A binder for this site on a MarR family transcriptional regulator from Halomonas had to cover a helical surface rich in alanine and leucine while accommodating the glutamates and exposed backbone around it. Nonpolar surfaces call for close packing, whereas polar groups need partners to replace the water they lose.

Target sequence: MQVIGIPSGSEVKHSAYIDHIRSGACRRQQEAALAVLALSAQPLTRHEIAELAGMALSGACGRVAELLDLDYVEVAGTVKPAGVRSPRSTLQLTDKGRTEAARILEELAA

Starting nanobody (VHH) sequence: QVQLVESGGGLVQAGGSLRLSCAASGFSLSGSLTAWYRQAPGKEREWVAAIFTVGGPQRYADSVKGRFTISRDNAKNTVYLQMNSLKPEDTAVYYCNVLQVRPGVIIGHYWGQGTQVTVSA

Predicted structure:
């Protein structure tokens, strides 16, 4: 038994829509990472950013890489948490990143 | 209606203790990042301590480490700052600051009105 196919135009439009949604989610995740760094007032690891912003570690690593490239974030140092074998880099806002985080947080204030 | 209300400030002699409270209404602190800040007259506001989501770490400024403890009571929707071995240098208005987060997105940012702590010599 076979169902008559629907034109493929909707499939192409759906794919482009999904890419747009993913791009928007990435921007929101970047904003969450910047805001979490601003409020903590201390350098954070990628694991801590992921936890605080509620995203998977792989997502936080991707967002941090993007923010480093944009010069919103920089490496501040390293730490070795208890039970962790390798040191983890800590990240902090640059001056450019602090300005962007302030804008984001101000827009959230009613 | 979202509110953060600090309380527990007052006048205390050096070496004494106070416990500050930050009570939230209109949202839950269990899914939020809460920090304490303080501001002395004529100085910039400085970060003091933070408590992350449930099960997450607590962080302290070097100037208060070992003397202050931040904690959360989810049943009372309240964050506490236990301040021991107080010094005149701890004199300031203390503010709580909350970042409300959902997975991958910030949905709120709130400040309390502050509570005065005065430590006499």
């Amino acid at each position: 038994m076979q169902v008559i196919g629907i034109p493929s135009g909707s499939e192409v439009k759906h794919s482009a829509y999904i890419d747009h949604i993913r791009s928007g989610a990435c921007r929101r995740q970047q904003e969450a990472a910047l805001a979490v760094l601003a409020l903590s007032a201390q350098p954070l690891t990628r694991h801590e950013i992921a936890e605080l912003a509620g995203m998977a570690l792989s997502g936080a690593c991707g967002r941090v890489a993007e923010l480093l490239d944009l010069d919103y974030v920089e490496v501040a140092g390293t730490v070795k948490p208890a039970g962790v074998r390798s040191p983890r880099s800590t990240l902090q806002l640059t001056d450019k990143g602090r300005t962007e985080a302030a804008r984001i947080l101000e827009e959230l204030a009613a | 209606q979202v509110q953060l209300v600090e309380s527990g400030g007052g006048l205390v002699q050096a070496g004494g203790s106070l416990r500050l409270s930050c009570a939230a209404s209109g949202f839950s602190l269990s899914g939020s990042l809460t920090a304490w800040y303080r501001q002395a007259p004529g100085k910039e506001r400085e970060w003091v301590a933070a408590i992350f989501t449930v099960g997450g770490p607590q962080r302290y400024a070097d100037s208060v480490k070992g003397r202050f403890t931040i904690s959360r009571d989810n049943a009372k929707n309240t964050v506490y700052l236990q301040m021991n071995s107080l010094k005149p240098e701890d004199t300031a208005v203390y503010y709580c600051n909350v970042l409300q987060v959902r997975p991958g997105v910030i949905i709120g940012h709130y400040w309390g009105q502050g509570t005065q702590v005065t430590v006499s010599a």

All structures and binding outcomes here came from computation, not experiment. Numbering runs sequentially along each chain, without an antibody scheme, and mutations always refer to the binder.

At the start, the binder's CDR3 lay against the target's A32, A35, V36 and L39 and made backbone hydrogen bonds to target A53 and G54. Framework W47 covered target S40, A41 and Q42, and R59 in CDR2 paired with target E48. This design was the first reference, the running best on which mutations were made and against which they were judged.

## Trial 1: G55K/P57L/H109Y

In CDR2, G55 had no steady contact and P57 grazed target E48, while H109 in CDR3 rested on target L105. The triple mutant was a better predicted binder and became the reference. K55 formed a salt bridge with target E51, which binder V54 now also touched, and L57 still only grazed E48. Y109 spread over target L39, L105 and A109. Charge pairing and wider nonpolar coverage were both plausible contributors, but could not be separated.

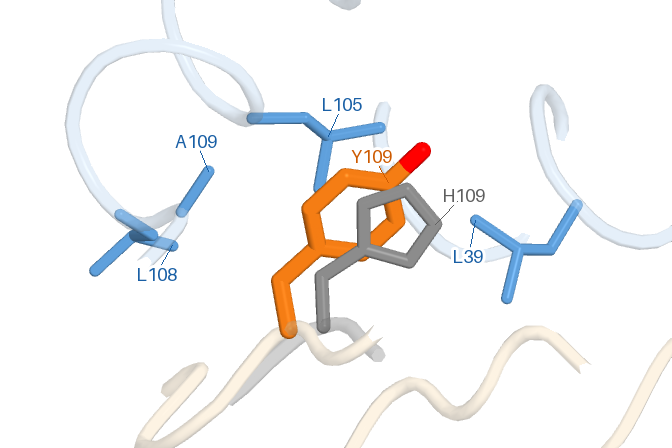
H109Y is shown with target L39, L105, L108 and A109; in close-ups the old side chain is gray, the new one orange and the target's residues blue. Here and below, any dashes link polar atoms that lie close in one sampled model; the text counts only contacts that most of the models share.

## Trial 2: V54E

V54 in CDR2 lay against target E51. With glutamate there, predicted binding was essentially unchanged, and the reference was kept. E54 found no lasting partner, while binder T53 took up contact with E51. The valine's contact therefore appeared dispensable.

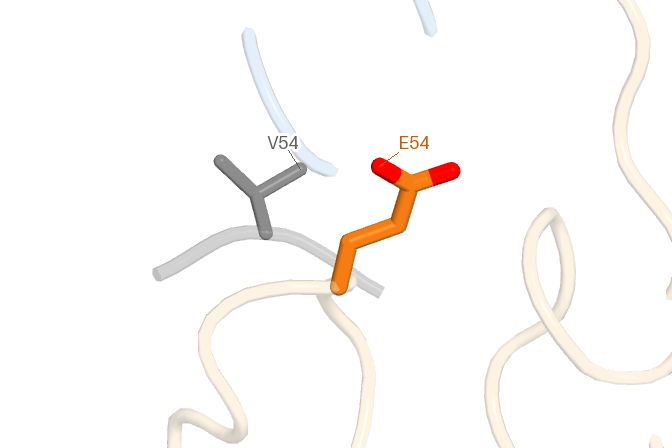
V54E is shown with the old binder laid onto the new pose and no target residue near enough to draw.

## Trial 3: F52W/L57M/L99F

In CDR2, F52 touched target S40, L44 and L52, and L57 brushed target E48. L99 in CDR3 sat on target A35, V36 and L39. These mutations were predicted to weaken binding greatly and were discarded. No reliable pose emerged. Enlarging two already packed side chains may have crowded the interface.

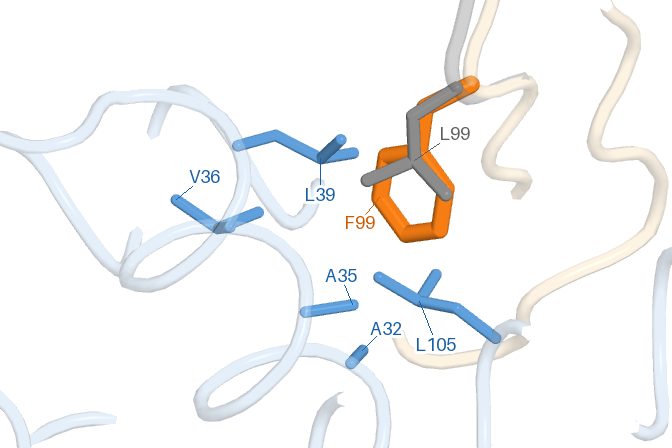
L99F is shown with target A32, A35, V36, L39 and L105.

## Trial 4: L33D/A50F/R59H

L33 in CDR1 skimmed target V36 and L39, and A50 in CDR2 skimmed L39. R59 touched target Q42 and formed its salt bridge with E48. The modelled interface deteriorated, so the reference stayed. D33 and F50 both met target L39 and L52, and H59 hydrogen-bonded to target S40, but the salt bridge was gone. That loss, or a carboxylate placed against leucines, could have outweighed the added packing.

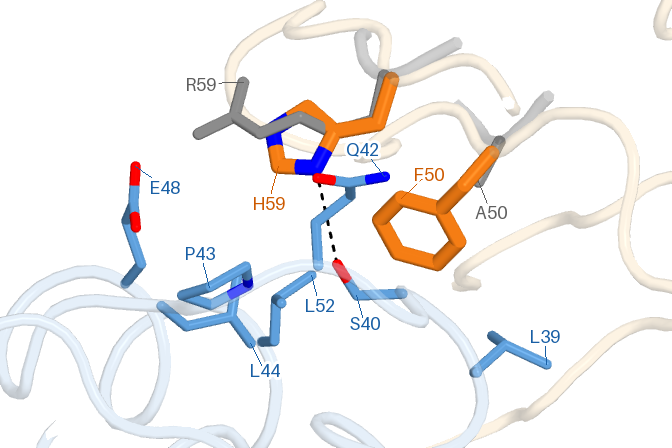
R59H and A50F are shown with target L39, S40, Q42, E48 and L52.

## Trial 5: V98I/L99T/Y109R

Within CDR3, V98 just reached target L39, L99 covered target A35, V36 and L39, and Y109 lay on target L39, L105 and A109. The variant was expected to be a much weaker binder and was dropped. It could not be placed with confidence. Threonine and arginine probably suited this nonpolar patch poorly, although no mutation was tested alone.

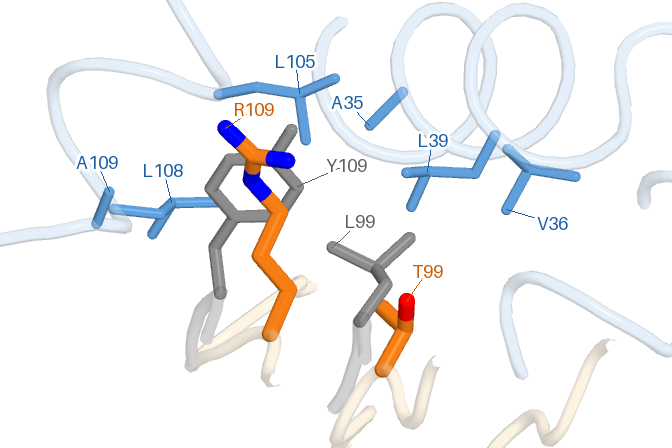
Y109R and L99T are shown with target A35, V36, L39, L105 and A109.

## Trial 6: L57R

L57 in CDR2 made only glancing contact with target E48. Arginine was predicted to weaken binding, and leucine was retained. R57 did form a salt bridge with E48, while binder V54 left target E51. The contacts did not readily explain the decline, though R57 may have competed with binder R59 for the same glutamate. A new salt bridge was no guarantee of improvement.

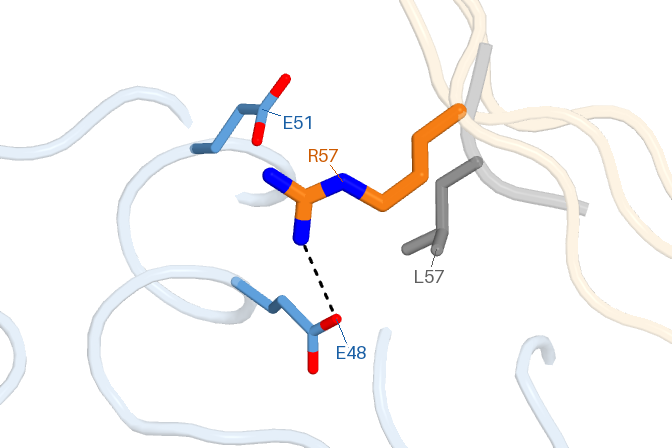
L57R is shown with target E48 and E51.

## Trial 7: L33H

L33 in CDR1 lay at the limit of contact with target V36 and L39. The modelled interface improved with histidine, and this design became the reference. H33 packed against target L39 and L52 and hydrogen-bonded to the L52 backbone, while binder A35 also met L39. The imidazole ring probably helped by offering both a flat packing face and a polar nitrogen. Aspartate had reached the same leucines in trial 4 without that bond.

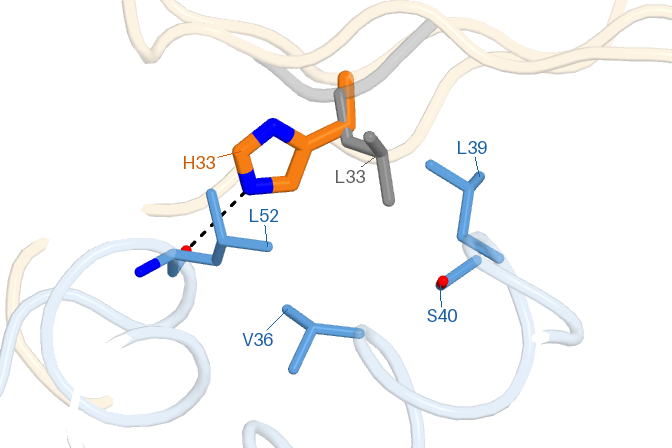
L33H is shown with target V36, L39, S40 and L52.

## Trial 8: T53G

T53 in CDR2 had no persistent contact with the target. The glycine variant was expected to bind about as well as the reference, which remained in place. G53 likewise touched nothing steadily, and binder K55 engaged target E51 as V54 withdrew from it. This part of the loop seemed able to trade contacts at little cost.

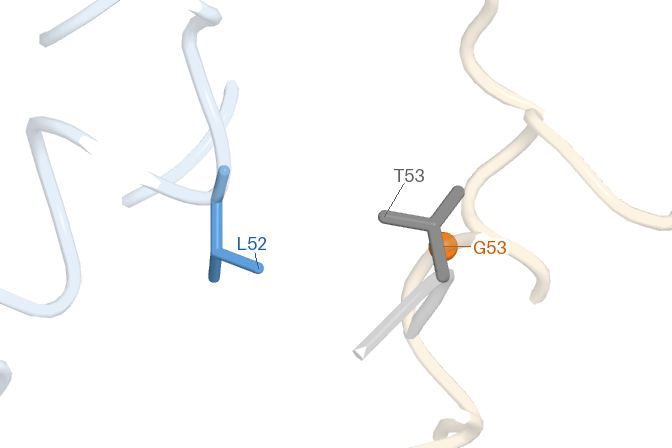
T53G is shown with target L52.

## Trial 9: R59S/I106T/Y109N

R59 in CDR2 contacted target Q42, the P43 backbone and E48. In CDR3, I106 nestled among target E31, A32, A35 and L108, and Y109 touched target L105. The result was a far poorer predicted binder and was set aside. Its pose was uncertain, but small polar residues presumably could supply neither the charge pair nor the nonpolar packing.

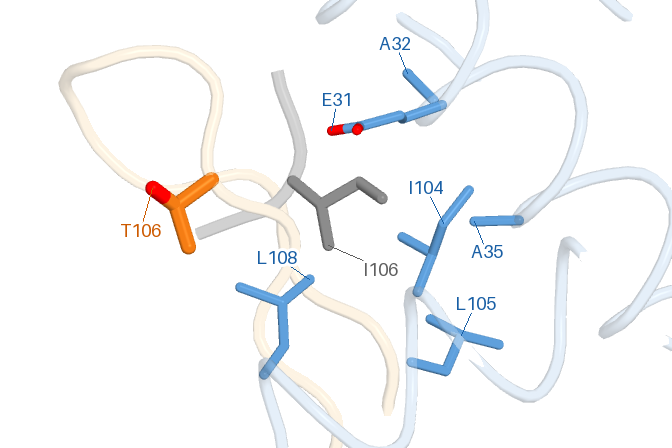
I106T is shown with the variant laid onto the earlier design's pose, beside target E31, A32, A35 and L108.

## Trial 10: V54Y/V101F/V105D

V54 in CDR2 touched target E51 and L52, while in CDR3 V101 rested on target A53 and V105 on target R28. The modelled interface deteriorated sharply, and the reference stood. Y54 only brushed E51, and D105 made no salt bridge with R28. F101 reached target A32, V36 and A53, but binder L99 lost V36, suggesting that the ring displaced existing packing.

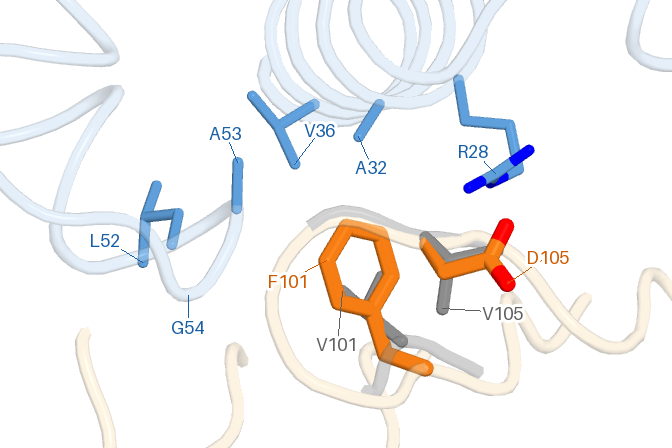
V101F and V105D are shown with target R28, A32, V36 and A53.

## Trial 11: I106P

I106 in CDR3 fitted against target E31, A32, A35 and L108. The proline variant was expected to be a weaker binder and was not kept. P106 lost target A35 but held the other contacts. Gains elsewhere, including a backbone hydrogen bond from binder G104 to target Q29, did not compensate. Proline probably filled the space less well and may have reshaped the loop.

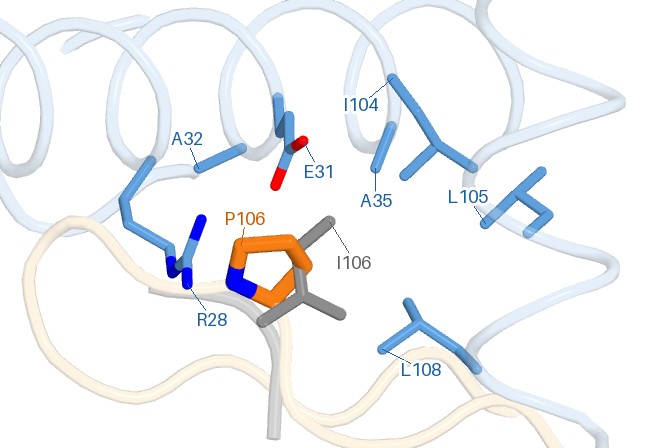
I106P is shown with target E31, A32, A35 and L108.

## Trial 12: N97D/V101A/Y110R

Of these CDR3 residues, N97 grazed target L39, V101 touched target A53, and Y110 had no regular partner. Together the mutations were predicted to weaken binding severely and were abandoned. The model gave no dependable pose. So few contacts explained little, though the new charges might have disturbed the loop itself.

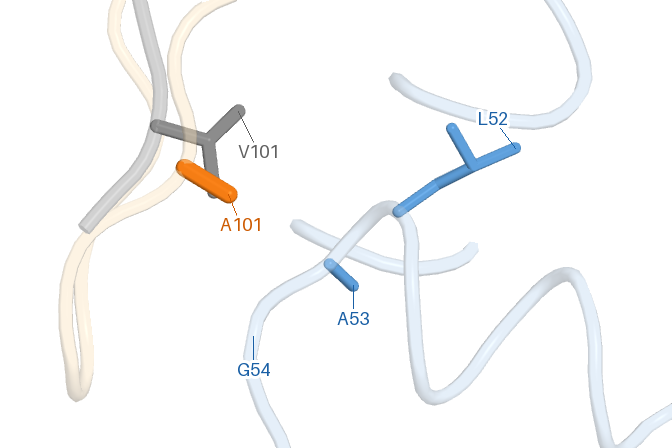
V101A is shown with target L52, A53 and G54.

## Trial 13: R59L/G104A/Y109F

R59 in CDR2 bound target E48 and the P43 backbone and touched Q42. In CDR3, G104 paired with the backbone of target A53 and G54, and Y109 lay on target L105. This variant was a much poorer predicted binder, leaving the reference unchanged. A104 kept both hydrogen bonds and added contact with target Q29, and F109 stayed on L105. L59 retained only Q42, making arginine's lost polar interactions the most visible, though unproven, cause.

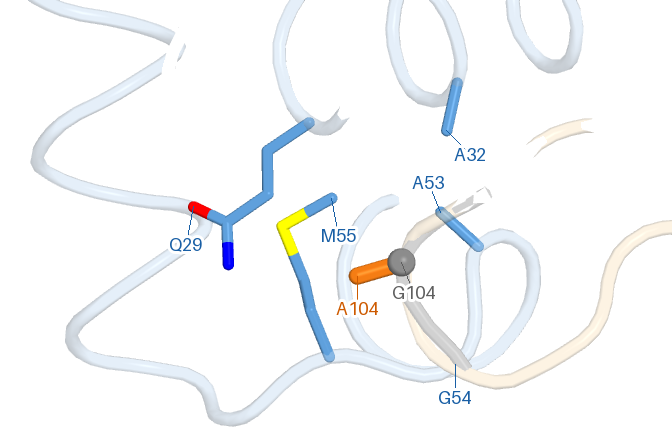
G104A is shown with target Q29, A32, A53 and G54.

## Trial 14: A35R/Y109F/Y110Q

The binder's A35, in CDR1, touched target L39. In CDR3, Y109 contacted target L105 and Y110 had no steady partner. The modelled interface deteriorated greatly, and the mutations were dropped. R35 hydrogen-bonded to the L39 backbone, F109 covered target L39, L105 and L108, and Q110 stayed unengaged. However, binder H33 lost L39, and binder W47 lost both its L39 hydrogen bond and target S40. The long arginine may have pushed its neighbours aside.

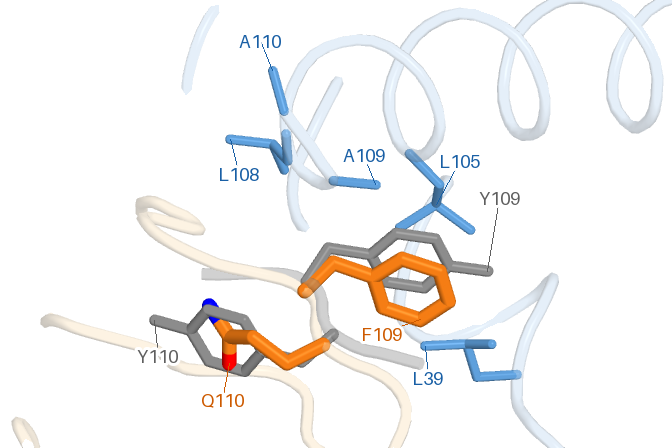
Y109F and Y110Q are shown with target L39, L105, L108 and A109.

## Trial 15: H33P/F52L/Y109L

H33 in CDR1 and F52 in CDR2 both lay on target L39 and L52, with H33 also bonding to the L52 backbone. Y109 in CDR3 touched target L105. The variant was expected to be a far weaker binder and was discarded. No trustworthy pose was found. Removing three aromatic rings, along with histidine's hydrogen bond, probably cost too much complementarity.

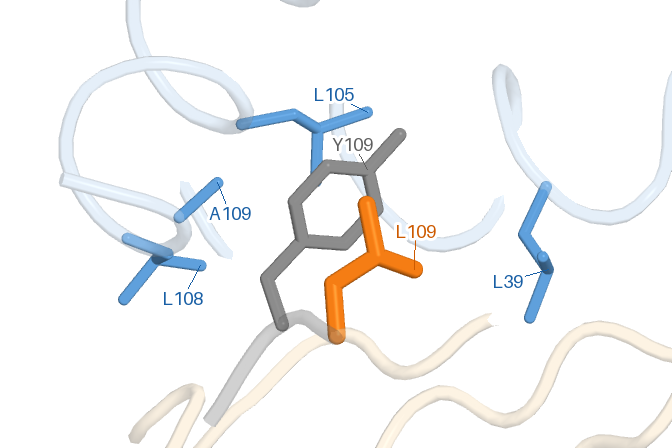
Y109L is shown with target L39, L105, L108 and A109.

## Trial 16: I106F

I106 in CDR3 occupied the space between target E31, A32, A35 and L108. Phenylalanine was predicted to weaken binding substantially, so isoleucine stayed. F106 kept those contacts and added target I104 and L105, but binder W47 and F52 both lost target S40. The larger ring may have shifted the whole nanobody. Taken with proline, this suggested a close requirement for isoleucine's size and shape.

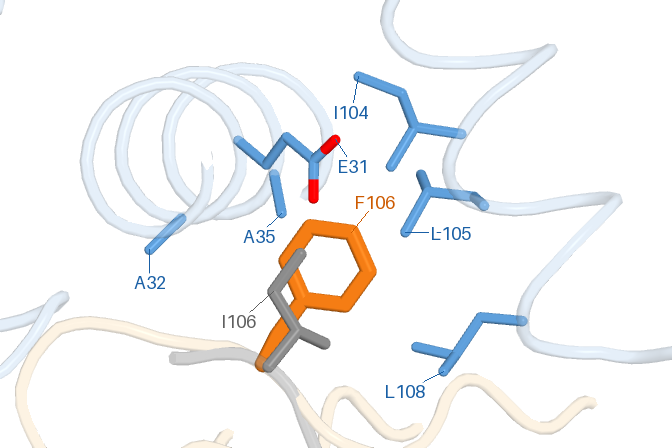
I106F is shown with target E31, A32, A35, I104, L105 and L108.

## Trial 17: V101W

V101 in CDR3 rested on target A53. The tryptophan variant was a far poorer predicted binder and was not carried forward. W101 touched target A53 and G54, and binder P103 also reached G54, but binder L99 lost target V36. The same loss had accompanied phenylalanine in trial 10, suggesting that a large ring here disturbed the neighbouring packing.

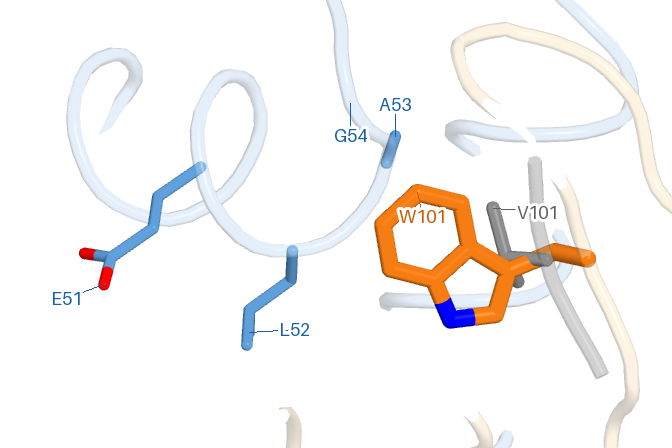
V101W is shown with target E51, L52, A53 and G54.

## Trial 18: L57V/Y109V/Y110M

In this reference, L57 in CDR2 touched target L52. In CDR3, Y109 met target L105 and Y110 made no consistent contact. The modelled interface deteriorated markedly, and the reference held. V57 and M110 had no steady partners and binder W47 lost target Q42, although V109 touched target L105, L108 and A109. Shortening the side chains at 57 and 109 may have loosened the fit.

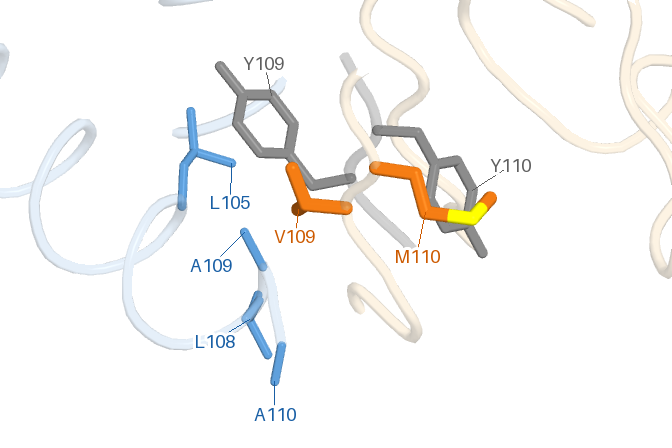
Y109V and Y110M are shown with target L105, L108, A109 and A110.

## Trial 19: F52H/G104S/Y109F

F52 in CDR2 covered target L39, S40 and L52. In CDR3, G104 hydrogen-bonded to the backbone of target A53 and G54, and Y109 touched target L105. The variant was expected to be a much weaker binder and was set aside. H52 lost L39, S104 touched target Q29 but lost the G54 bond, and F109 kept L105. Either loss could have mattered, as could the missing tyrosine hydroxyl.

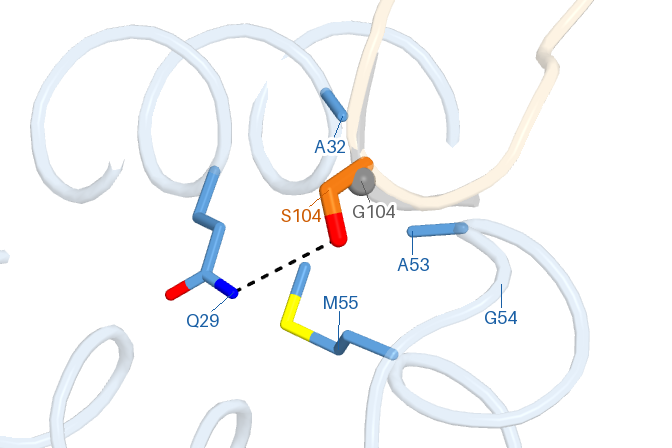
G104S is shown with target Q29, A32, A53 and G54.

## The best design and the target's preferences

The best design came from trial 7 and carried L33H/G55K/P57L/H109Y. It was a far better predicted binder than the starting nanobody, with a confidently modelled interface.

Final sequence: QVQLVESGGGLVQAGGSLRLSCAASGFSLSGSHTAWYRQAPGKEREWVAAIFTVKGLQRYADSVKGRFTISRDNAKNTVYLQMNSLKPEDTAVYYCNVLQVRPGVIIGYYWGQGTQVTVSA

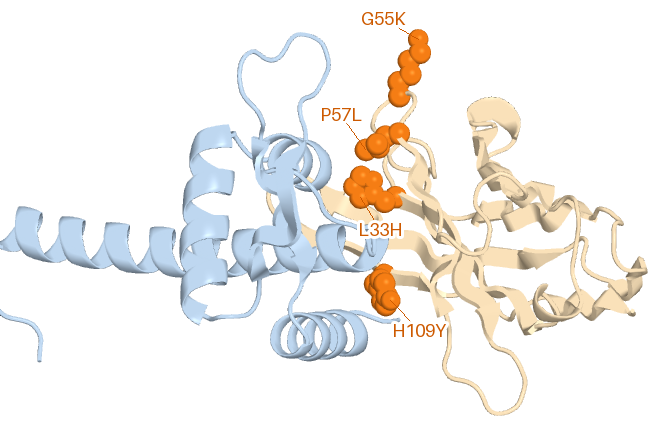
The final complex is shown with the target in pale blue, the binder in pale orange and the side chains that differ from the start as orange spheres.

The predictions favored closely fitted aliphatic side chains in the binder's CDR3: L99 on target A35, V36 and L39, V101 on target A53, and I106 between target A32, A35 and L108. Around target L39 and L52, they favored binder F52, a small residue at binder position 35, and H33, the only improvement traced to a single mutation. Binder W47 contacted the target from L39 to Q42 and was never varied.

The favored design also kept binder R59 for target E48 and P43, G104 for backbone pairing with target A53 and G54, and Y109 over target L105. These choices, like F52, L99 and the small residue at 35, rested on combined mutations. Binder positions 53 and 54 each tolerated a substitution, and the K55 salt bridge came and went between models.

The predictions argued against large rings at binder positions 101 and 106, proline at 106 and arginine at 57, and less directly against polar replacements over the nonpolar patch. Added contacts often came at the expense of existing ones, so the favored binder matched the space available and kept its polar groups paired.